# Reading an antibody interface with a TfoX N-terminal domain-containing protein

The target is a TfoX N-terminal domain-containing protein from Chloroflexota.

Target sequence: MPEMPKFTKSSAEVVERFRAALDRHAAPDLVLKPMFGYQCAWINGNMATGLFADEWWVRVSEPDRDALLALPGAHPFEPMPGRSMGRYVVLPPDVAAGTADLDAWLTKAFEFTRSMPPKVK

Starting antibody Fv, with heavy and light chains each numbered sequentially: VH: EVQLVESGAEVKKPGSSVKVSCMASGGNFRRSVISWVRQAPGQGLEWMGGIAVIFLLTNYAQKFQGRVTITADASTSTVYMELSSLRSEDTAVYYCARTEVDEDEFFYDDELDVWGQGTTVTVSS VL: QSALTQPASLSGSPGQSITISCSGSSSDLNEDSDVSWYQQHPGKAPKLIIYDNSNRPSGVSDRLSGSKSGTTASLTISGLQAEDEADYYCSSYGEEDYLVFGGGTKLTVL

Structure prediction before any mutation:
Amino acid sequence: MPEMPKFTKSSAEVVERFRAALDRHAAPDLVLKPMFGYQCAWINGNMATGLFADEWWVRVSEPDRDALLALPGAHPFEPMPGRSMGRYVVLPPDVAAGTADLDAWLTKAFEFTRSMPPKVK
Amino acid sequence: EVQLVESGAEVKKPGSSVKVSCMASGGNFRRSVISWVRQAPGQGLEWMGGIAVIFLLTNYAQKFQGRVTITADASTSTVYMELSSLRSEDTAVYYCARTEVDEDEFFYDDELDVWGQGTTVTVSS
Amino acid sequence: QSALTQPASLSGSPGQSITISCSGSSSDLNEDSDVSWYQQHPGKAPKLIIYDNSNRPSGVSDRLSGSKSGTTASLTISGLQAEDEADYYCSSYGEEDYLVFGGGTKLTVL
């Protein structure tokens, strides 16, 4: 049987990189709020990008999702084995490390999330 | 309407464990984060941990890491909290409480909108 | 020591307005925080009265209002009534723990 998912704290290095990227993309509608203890950026109540342990995921349009998944090292976000989270994609390690087009993918994530209906509680 | 009903009061000896149940009814159990919050006599509220039911993903307060285990059984809509190595300072009322998660299954807020009635756990020698 | 600081007690007369403060470090309470408030009568479970800094759940009196500025959240109760006598707790996410509570405020209506 697969092991139950466990909370694994994100490393300080990946958190620092995530926060630095959010500073580069700062905007009045961009909110940094934890998602169940992981770093997460929100726009109008919708999750745009975040961390799960040391994985950095983004939410993008369907065409951009398909393009991102075609890159080596990208994969669907699965917080529980065998259960994919729809439109969320884990960035390839080289993109997440900022040695490739990190900011371009984040821009796509923020643009898509801004186009979504606001979430009302 | 969502309701949370907890198991009955417990009297325990130091060094033992206690397992409290929290049964949900009404609403969508899988779209819940269930937290455990305790309150010692005359004291404030203390978050112990929670479980995002859809993923069975747990998050424990640092103070309780290693002593608390939270589990869920979707077939009975029940969450359990087990606290081990009990001491007299663990004497408290233990509440379960719910946060409703969005239909996106990963998105949720942090407010506790429904509370169980509380379970009194007394730890005495 | 609670991650969020509240006055231990406050009192007011019927009809008066009072404000309960809740403050923390910028890691525990900031511009992005969603602060909730809970009311607890003796012997009862807590009840959510404010969420997302200023929203009231259905059935909560409009005499209760919440606000947040900087690293301080506030709960204001106008037109105090005997039924408002209770303990009040704020909550937010914290630096180490996902969810943290204030130490609580005992409100007495004299």
């Amino acid at each position: 049987m697969p092991e139950m998912p466990k909370f694994t704290k994100s490393s300080a290095e990946v958190v620092e990189r995530f926060r630095a990227a959010l500073d580069r993309h700062a905007a009045p509608d961009l909110v940094l709020k934890p998602m169940f203890g992981y770093q997460c950026a929100w726009i109008n109540g919708n999750m745009a990008t975040g961390l799960f342990a040391d994985e950095w995921w983004v939410r993008v349009s369907e065409p951009d999702r398909d393009a991102l998944l075609a890159l080596p090292g990208a994969h669907p976000f699965e917080p529980m084995p065998g259960r994919s989270m729809g439109r969320y994609v884990v960035l390839p390690p080289d993109v997440a490390a900022g040695t490739a087009d990190l900011d371009a993918w984040l821009t796509k994530a923020f643009e898509f999330t801004r186009s979504m209906p606001p979430k009302v509680k | 309407e969502v309701q949370l009903v907890e198991s009955g009061a417990e009297v325990k000896k130091p060094g033992s464990s206690v397992k409290v149940s929290c049964m949900a009814s009404g609403g969508n159990f899988r779209r819940s984060v269930i937290s455990w919050v305790r309150q010692a006599p005359g004291q404030g509220l203390e978050w112990m941990g929670g479980i995002a039911v859809i993923f069975l993903l747990t998050n424990y307060a640092q103070k309780f890491q290693g002593r608390v285990t939270i589990t869920a059984d979707a077939s009975t809509s029940t969450v359990y909290m087990e606290l081990s190595s009990l001491r007299s300072e663990d004497t408290a009322v233990y509440y379960c409480a719910r946060t409703e998660v969005d239909e996106d299954e990963f998105f949720y807020d942090d407010e506790l909108d429904v509370w169980g009635q509380g379970t009194t756990v007394t730890v005495s020698s | 020591q609670s991650a969020l600081t509240q006055p231990a007690s406050l009192s007011g007369s019927p009809g008066q307005s009072i404000t309960i403060s809740c403050s923390g470090s910028s890691s525990d309470l900031n511009e992005d925080s969603d602060v909730s408030w809970y009311q607890q009568h003796p012997g009862k479970a807590p009840k959510l009265i404010i969420y997302d800094n200023s929203n009231r759940p259905s059935g909560v009196s409009d005499r209760l209002s919440g606000s947040k500025s900087g690293t301080t959240a506030s709960l204001t109760i106008s037109g105090l009534q005997a039924e408002d006598e209770a303990d009040y707790y704020c909550s937010s996410y914290g630096e180490e723990d996902y969810l943290v509570f204030g130490g609580g405020t005992k409100l007495t209506v004299l």

Nothing here is measured in a lab: every structure is a prediction, and every effect is judged by computation.

## Heavy CDR2, heavy CDR3 and the light loops

Problem: Heavy L57 rests against target P5, K6, F36 and F52. What does heavy L57S do?

Solution: Computed binding goes down. Serine only grazes target P5 and F36, and is probably too small and polar for this largely hydrophobic patch. The starting design remains the parent sequence, the best so far, on which each mutant is built.

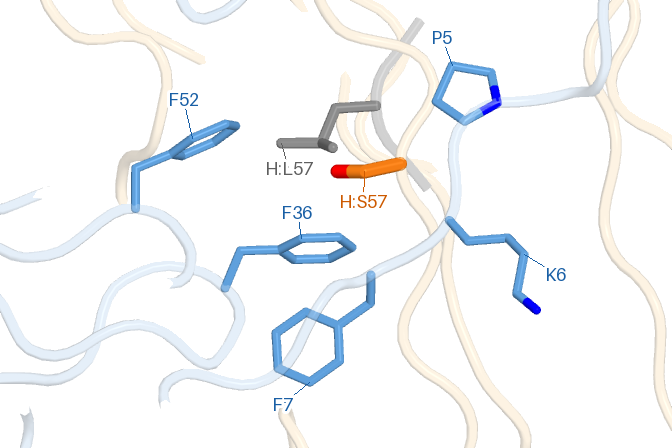
Heavy L57S, with the old side chain gray, the new one orange, and target P5, K6, F7, F36 and F52 blue. These views use one predicted model apiece and draw its polar contacts as dashes; the text follows the consensus of the predictions, so the two can differ.

Problem: Heavy F107 lies against target W42 and G45. How does the larger ring of F107W fare?

Solution: Computed binding holds about level, and the parent sequence stays. Tryptophan still meets target W42 but leaves G45, so its extra surface seems to add nothing useful.

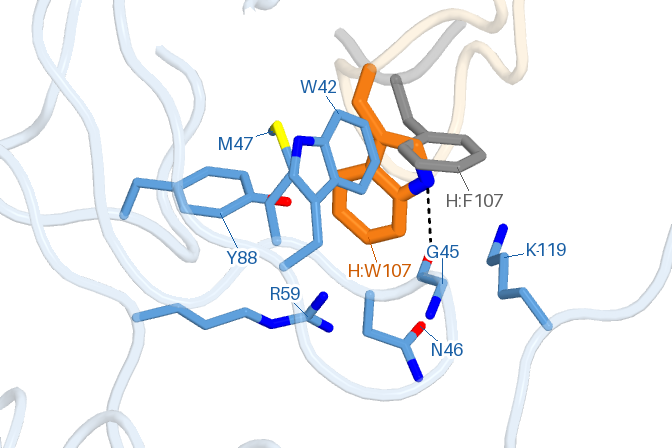
Heavy F107W with target W42, G45, N46, M47, R59, Y88 and K119.

Problem: Light D32 contacts target V31 and L32 and hydrogen-bonds to the L32 backbone, while heavy L57 occupies the patch around target F36. What follows from heavy L57E with light D32S?

Solution: Computed binding falls steeply, and the mutant is dropped. The prediction cannot place the antibody reliably, so there are no contacts to read. A charge among hydrophobic groups is a plausible cause, though the serine may contribute.

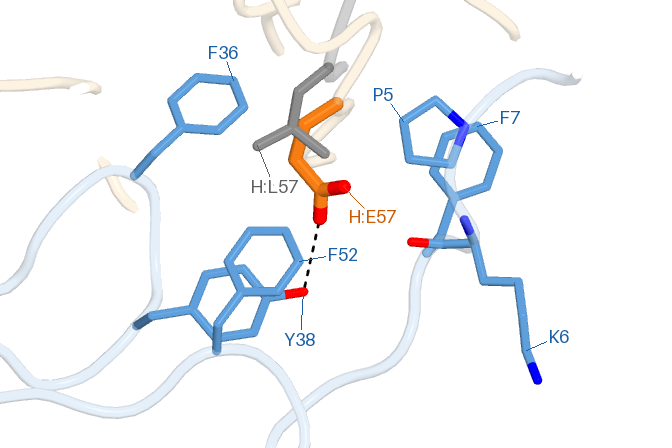
Heavy L57E with target P5, K6, F7, F36, Y38 and F52.

Problem: Light Y93 leans on target K33 and P34, next to where light D32 meets target V31 and L32. What if light D32S is paired with light Y93P?

Solution: Computed binding goes down, so neither is kept. Serine only brushes the target strand, and proline makes no lasting contact. The light chain's hold probably loosens at both positions.

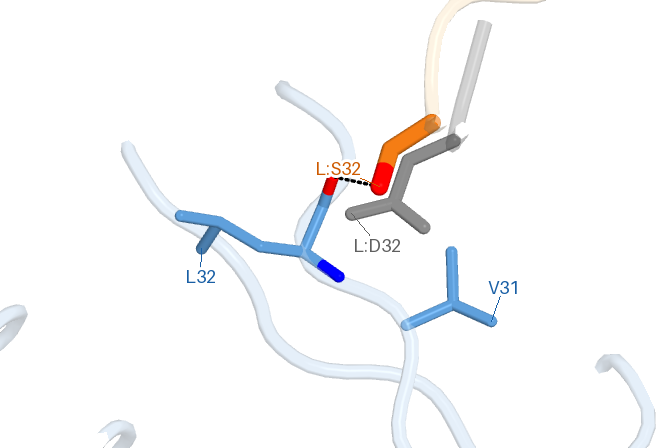
Light D32S with target V31 and L32.

Problem: Heavy I54 just reaches target R83. What is the effect of I54Y?

Solution: Computed binding goes up, and this mutant becomes the parent sequence. Heavy Y54 lies against target R83 and hydrogen-bonds to it through its own backbone, while heavy F55 gains target M80. An aromatic ring suits arginine's flat, charged end, which may explain the gain.

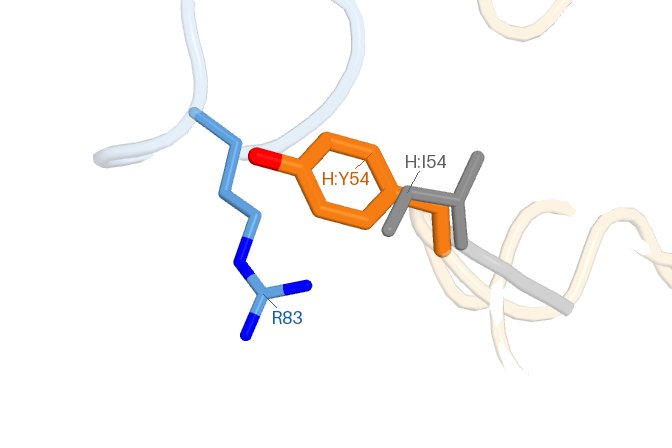
Heavy I54Y with target R83.

Problem: Heavy F55 covers target P79, M80, R83 and M85, and light Y93 meets target K33 and P34. Where do heavy F55L and light Y93N lead?

Solution: Computed binding hardly moves, and the parent sequence is retained. Leucine keeps only target P79 and asparagine only P34. The contacts do not explain why these losses are tolerated.

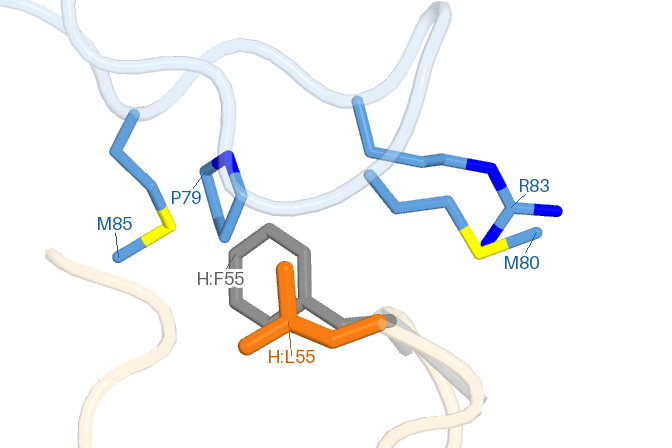
Heavy F55L with target P79, M80, R83 and M85.

Problem: Heavy L56 touches target M4 and M80, while light D32 touches target V31 and bonds to the L32 backbone. What happens with heavy L56W and light D32Y?

Solution: The pair lowers computed binding and is set aside. Tryptophan meets the same methionines, and tyrosine lies against target V31 and L32 without the hydrogen bond. Either the missing bond or the added bulk could be responsible.

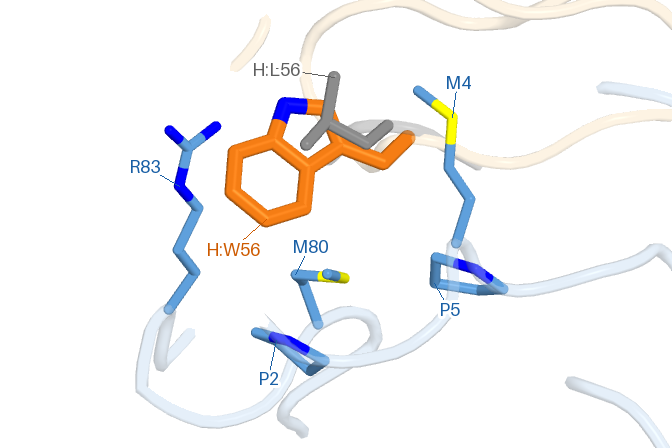
Heavy L56W with target P2, M4, P5, M80 and R83.

## The target stretch from V31 to G37

Problem: Heavy V33 sits against target F36, and heavy D109 has no stable partner in this parent sequence. How do heavy V33Y and D109Y perform?

Solution: Computed binding goes down sharply, and both are discarded. Heavy Y33 still meets target F36, and heavy Y109 skims target M35. Heavy Y54 no longer lies against target R83 and heavy F55 loses target M80, suggesting that the added bulk displaces heavy CDR2.

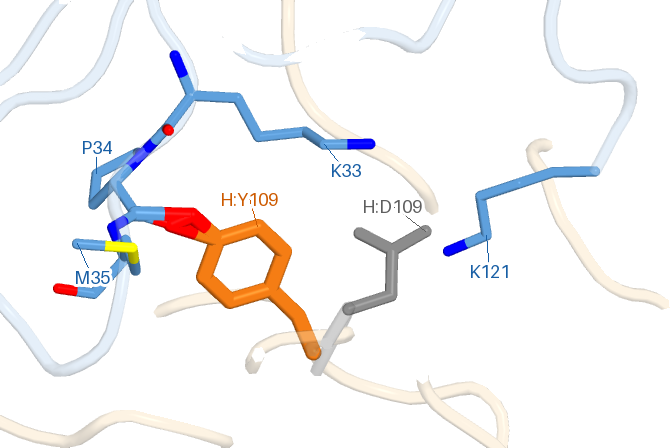
Heavy D109Y with target K33, P34, M35 and K121.

Problem: Heavy N59 contacts target F7 and F36 and hydrogen-bonds to the F36 backbone. Light Y93 contacts target K33 and P34. What comes of heavy N59M with light Y93L?

Solution: A large drop in computed binding leaves the parent sequence in place. Methionine touches target F36 and G37 but gives up F7 and the hydrogen bond, while leucine keeps only K33. The lost bond probably matters, though this pair cannot isolate it.

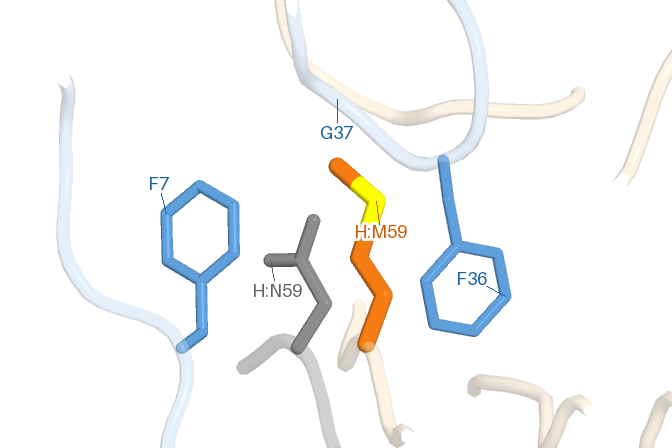
Heavy N59M with target F7, F36 and G37.

Problem: Heavy L57 still spans target P5, K6, F36 and F52, with light Y93 on target K33 and P34. What about heavy L57T plus light Y93F?

Solution: Computed binding goes far down, and the mutant is rejected. Phenylalanine preserves the tyrosine's contacts, whereas threonine loses target P5 and K6. Given the earlier serine result, a short polar residue at heavy 57 is the likelier cause, but the missing tyrosine hydroxyl may also count.

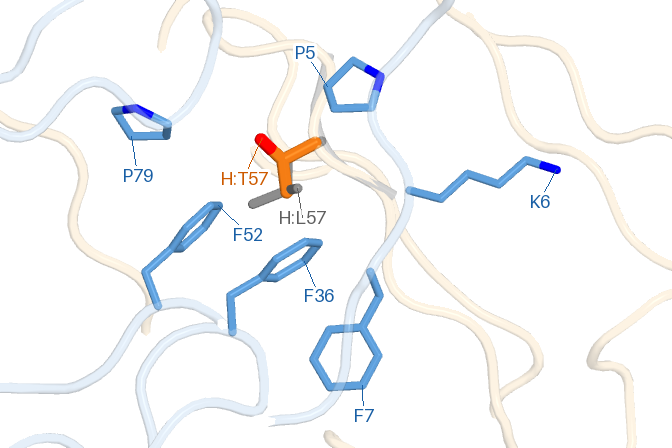
Heavy L57T with target P5, K6, F7, F36, F52 and P79.

Problem: Heavy G50 lies just within reach of target F36, and light E96 forms a salt bridge with target K9. What do heavy G50N and light E96D change?

Solution: They bring computed binding down steeply and are not kept. Asparagine presses against target F36, heavy N59 loses its bond to that residue's backbone, and the shorter aspartate loses the salt bridge. Crowding and reduced reach are both reasonable explanations.

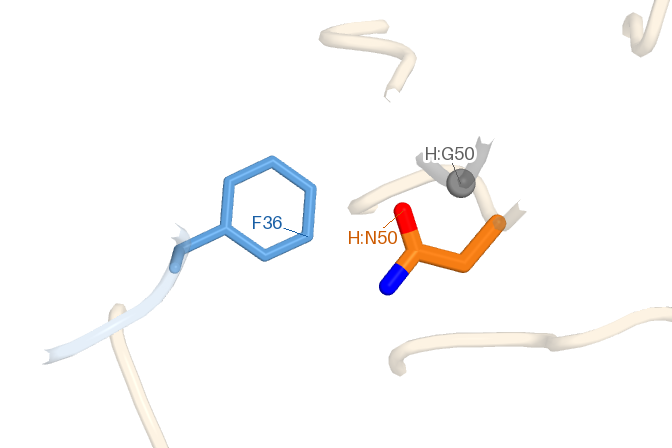
Heavy G50N with target F36.

Problem: Light D32 meets target V31 and bonds to the L32 backbone. What happens when D32N removes its charge?

Solution: Computed binding is essentially unchanged, as is the parent sequence. Asparagine keeps both interactions, which suggests that shape and hydrogen bonding matter more here than charge.

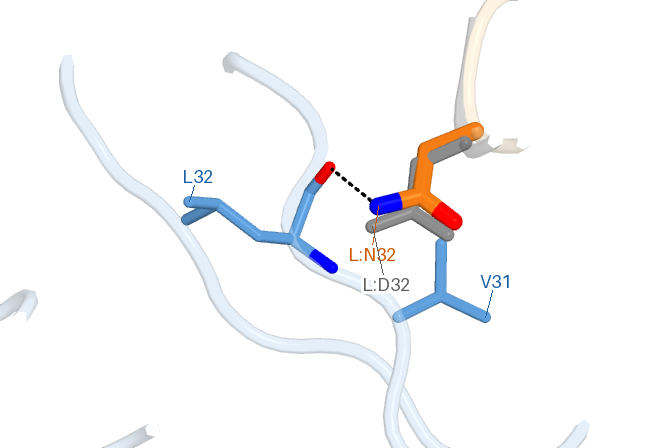
Light D32N with target V31 and L32.

Problem: Heavy N59 touches target F7 and F36 and bonds to the F36 backbone. How does N59A fare alone?

Solution: Down goes computed binding, so asparagine stays. Alanine still touches target F36 but loses the hydrogen bond and F7, and the backbone bond between heavy T58 and target F7 disappears too. The asparagine's amide appears to hold this segment in position, which neither alanine nor methionine can do.

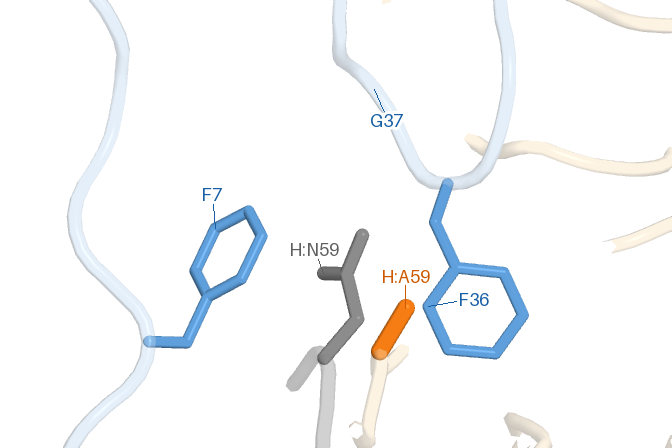
Heavy N59A with target F7, F36 and G37.

## Heavy CDR3 and its surroundings

Problem: Heavy T58 shares a backbone-to-backbone hydrogen bond with target F7, and heavy E105 forms a salt bridge with target K119. What results from heavy T58A and E105Q?

Solution: Computed binding rises, and both substitutions enter the parent sequence. Alanine only brushes target F7 and F36. Glutamine hydrogen-bonds to target R59 and the G45 and M47 backbones, and lies against N46, M47 and K119. Heavy D104 also gains a salt bridge with target R59. An amide can donate hydrogen bonds where a carboxylate cannot, a plausible advantage, although the alanine's share is unknown.

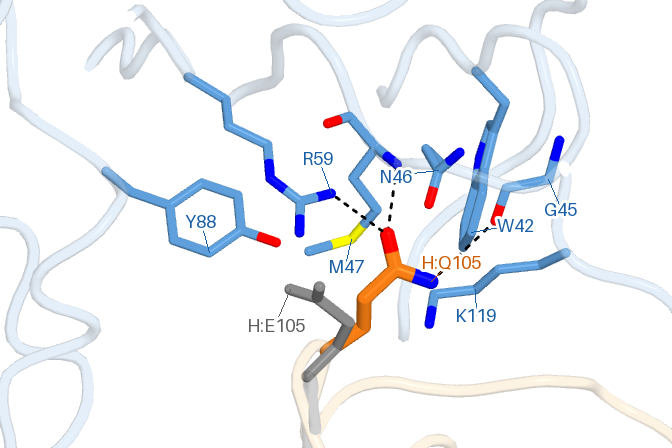
Heavy E105Q with target W42, G45, N46, M47, R59, Y88 and K119.

Problem: Heavy Y54 lies against target R83 and bonds to it, and heavy F107 now contacts target M35 and P79. How do heavy Y54L and F107V turn out?

Solution: Computed binding goes down, and neither carries forward. Leucine keeps the backbone bond to target R83 but not the side-chain contact, and valine merely grazes target W42. Heavy Q105 also loses its bonds to the target backbone. Both replacements may cover too little surface.

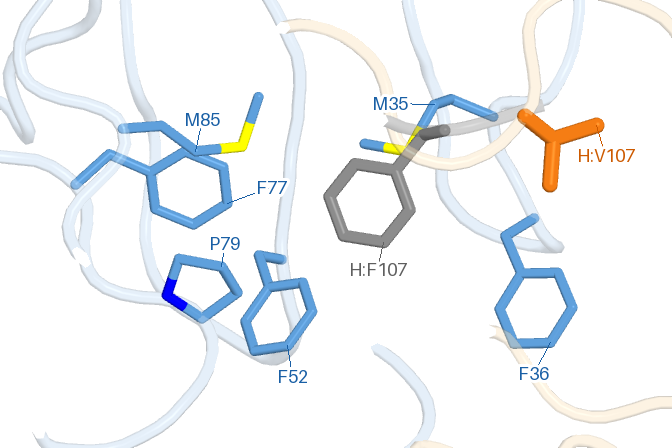
Heavy F107V with target M35, F36, F52, F77, P79 and M85.

Problem: Heavy F106 only skims target M85, while heavy D109 now rests against target K121 in a salt bridge. What is the effect of heavy F106L with D109Q?

Solution: Computed binding goes up, making this mutant the parent sequence. Leucine still skims target M85 and glutamine just reaches target F36, so their own contacts do not explain the gain. The loop may settle differently: heavy D102 regains a salt bridge with target K119, heavy Q105 meets target W42, and heavy Y108 hydrogen-bonds to target K33.

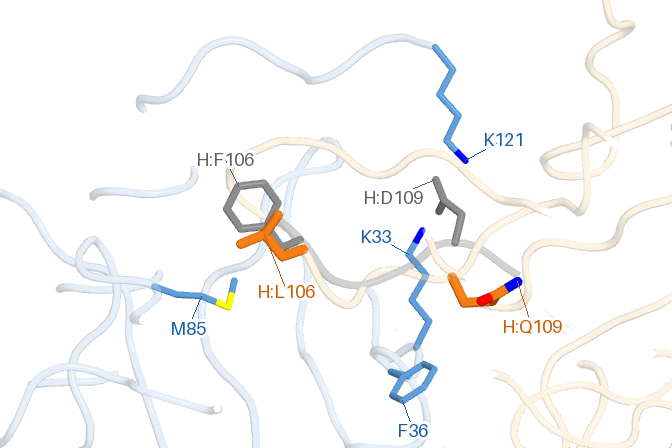
Heavy F106L and D109Q with target K33, F36, M85 and K121.

Problem: In this parent sequence, heavy F107 sits among target M35, F36, F52, P79 and M85. What does F107L do?

Solution: The substitution raises computed binding and is kept. Leucine touches the same target residues, while heavy L106 settles onto target M85 and heavy F55 reaches target S84. It probably fills the hydrophobic site while leaving neighbors room to close in, whereas valine may be too short.

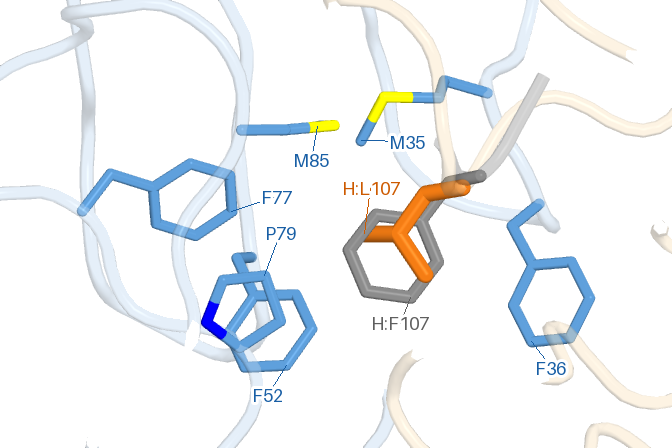
Heavy F107L with target M35, F36, F52, F77, P79 and M85.

## The interface as a whole

The best design carries heavy I54Y, T58A, E105Q, F106L, F107L and D109Q, with the light chain unchanged. Its computed binding is far above that of the start, and its interface is predicted with confidence.

Final sequence: VH: EVQLVESGAEVKKPGSSVKVSCMASGGNFRRSVISWVRQAPGQGLEWMGGIAVYFLLANYAQKFQGRVTITADASTSTVYMELSSLRSEDTAVYYCARTEVDEDQLLYQDELDVWGQGTTVTVSS VL: QSALTQPASLSGSPGQSITISCSGSSSDLNEDSDVSWYQQHPGKAPKLIIYDNSNRPSGVSDRLSGSKSGTTASLTISGLQAEDEADYYCSSYGEEDYLVFGGGTKLTVL

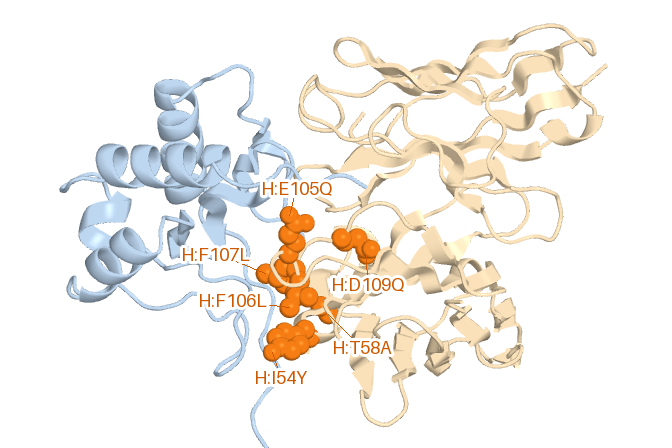
The whole final complex, with the target pale blue, the antibody pale orange, and side chains that differ from the start as orange spheres.

The predictions favor a snug hydrophobic fit around target F36 and F52, supplied by leucines at heavy 57 and 107. Beside them, they favor asparagine at heavy 59, bonded to the target F36 backbone, and tyrosine at heavy 54, against target R83. Each of these preferences is supported by a single substitution.

In heavy CDR3, the predictions also favor glutamine at 105, near target W42 and G45, along with leucine at 106 and glutamine at 109, though the evidence comes only from paired substitutions. Acidic residues meet the target's positive charges: heavy D102 and D104 pair with target K119, heavy D110, heavy E111 and light D52 with target K121, and light D34 with target K33. Light 32 accepts either aspartate or asparagine, both of which bond to the target L32 backbone.

The predictions argue against short polar residues at heavy 57 and against losing the amide at heavy 59. Less certainly, because the substitutions come in pairs, they also disfavor a negative charge at heavy 57, a residue at light 32 that gives up the backbone bond, and larger side chains at heavy 33 or 50, where target F36 seems to need room.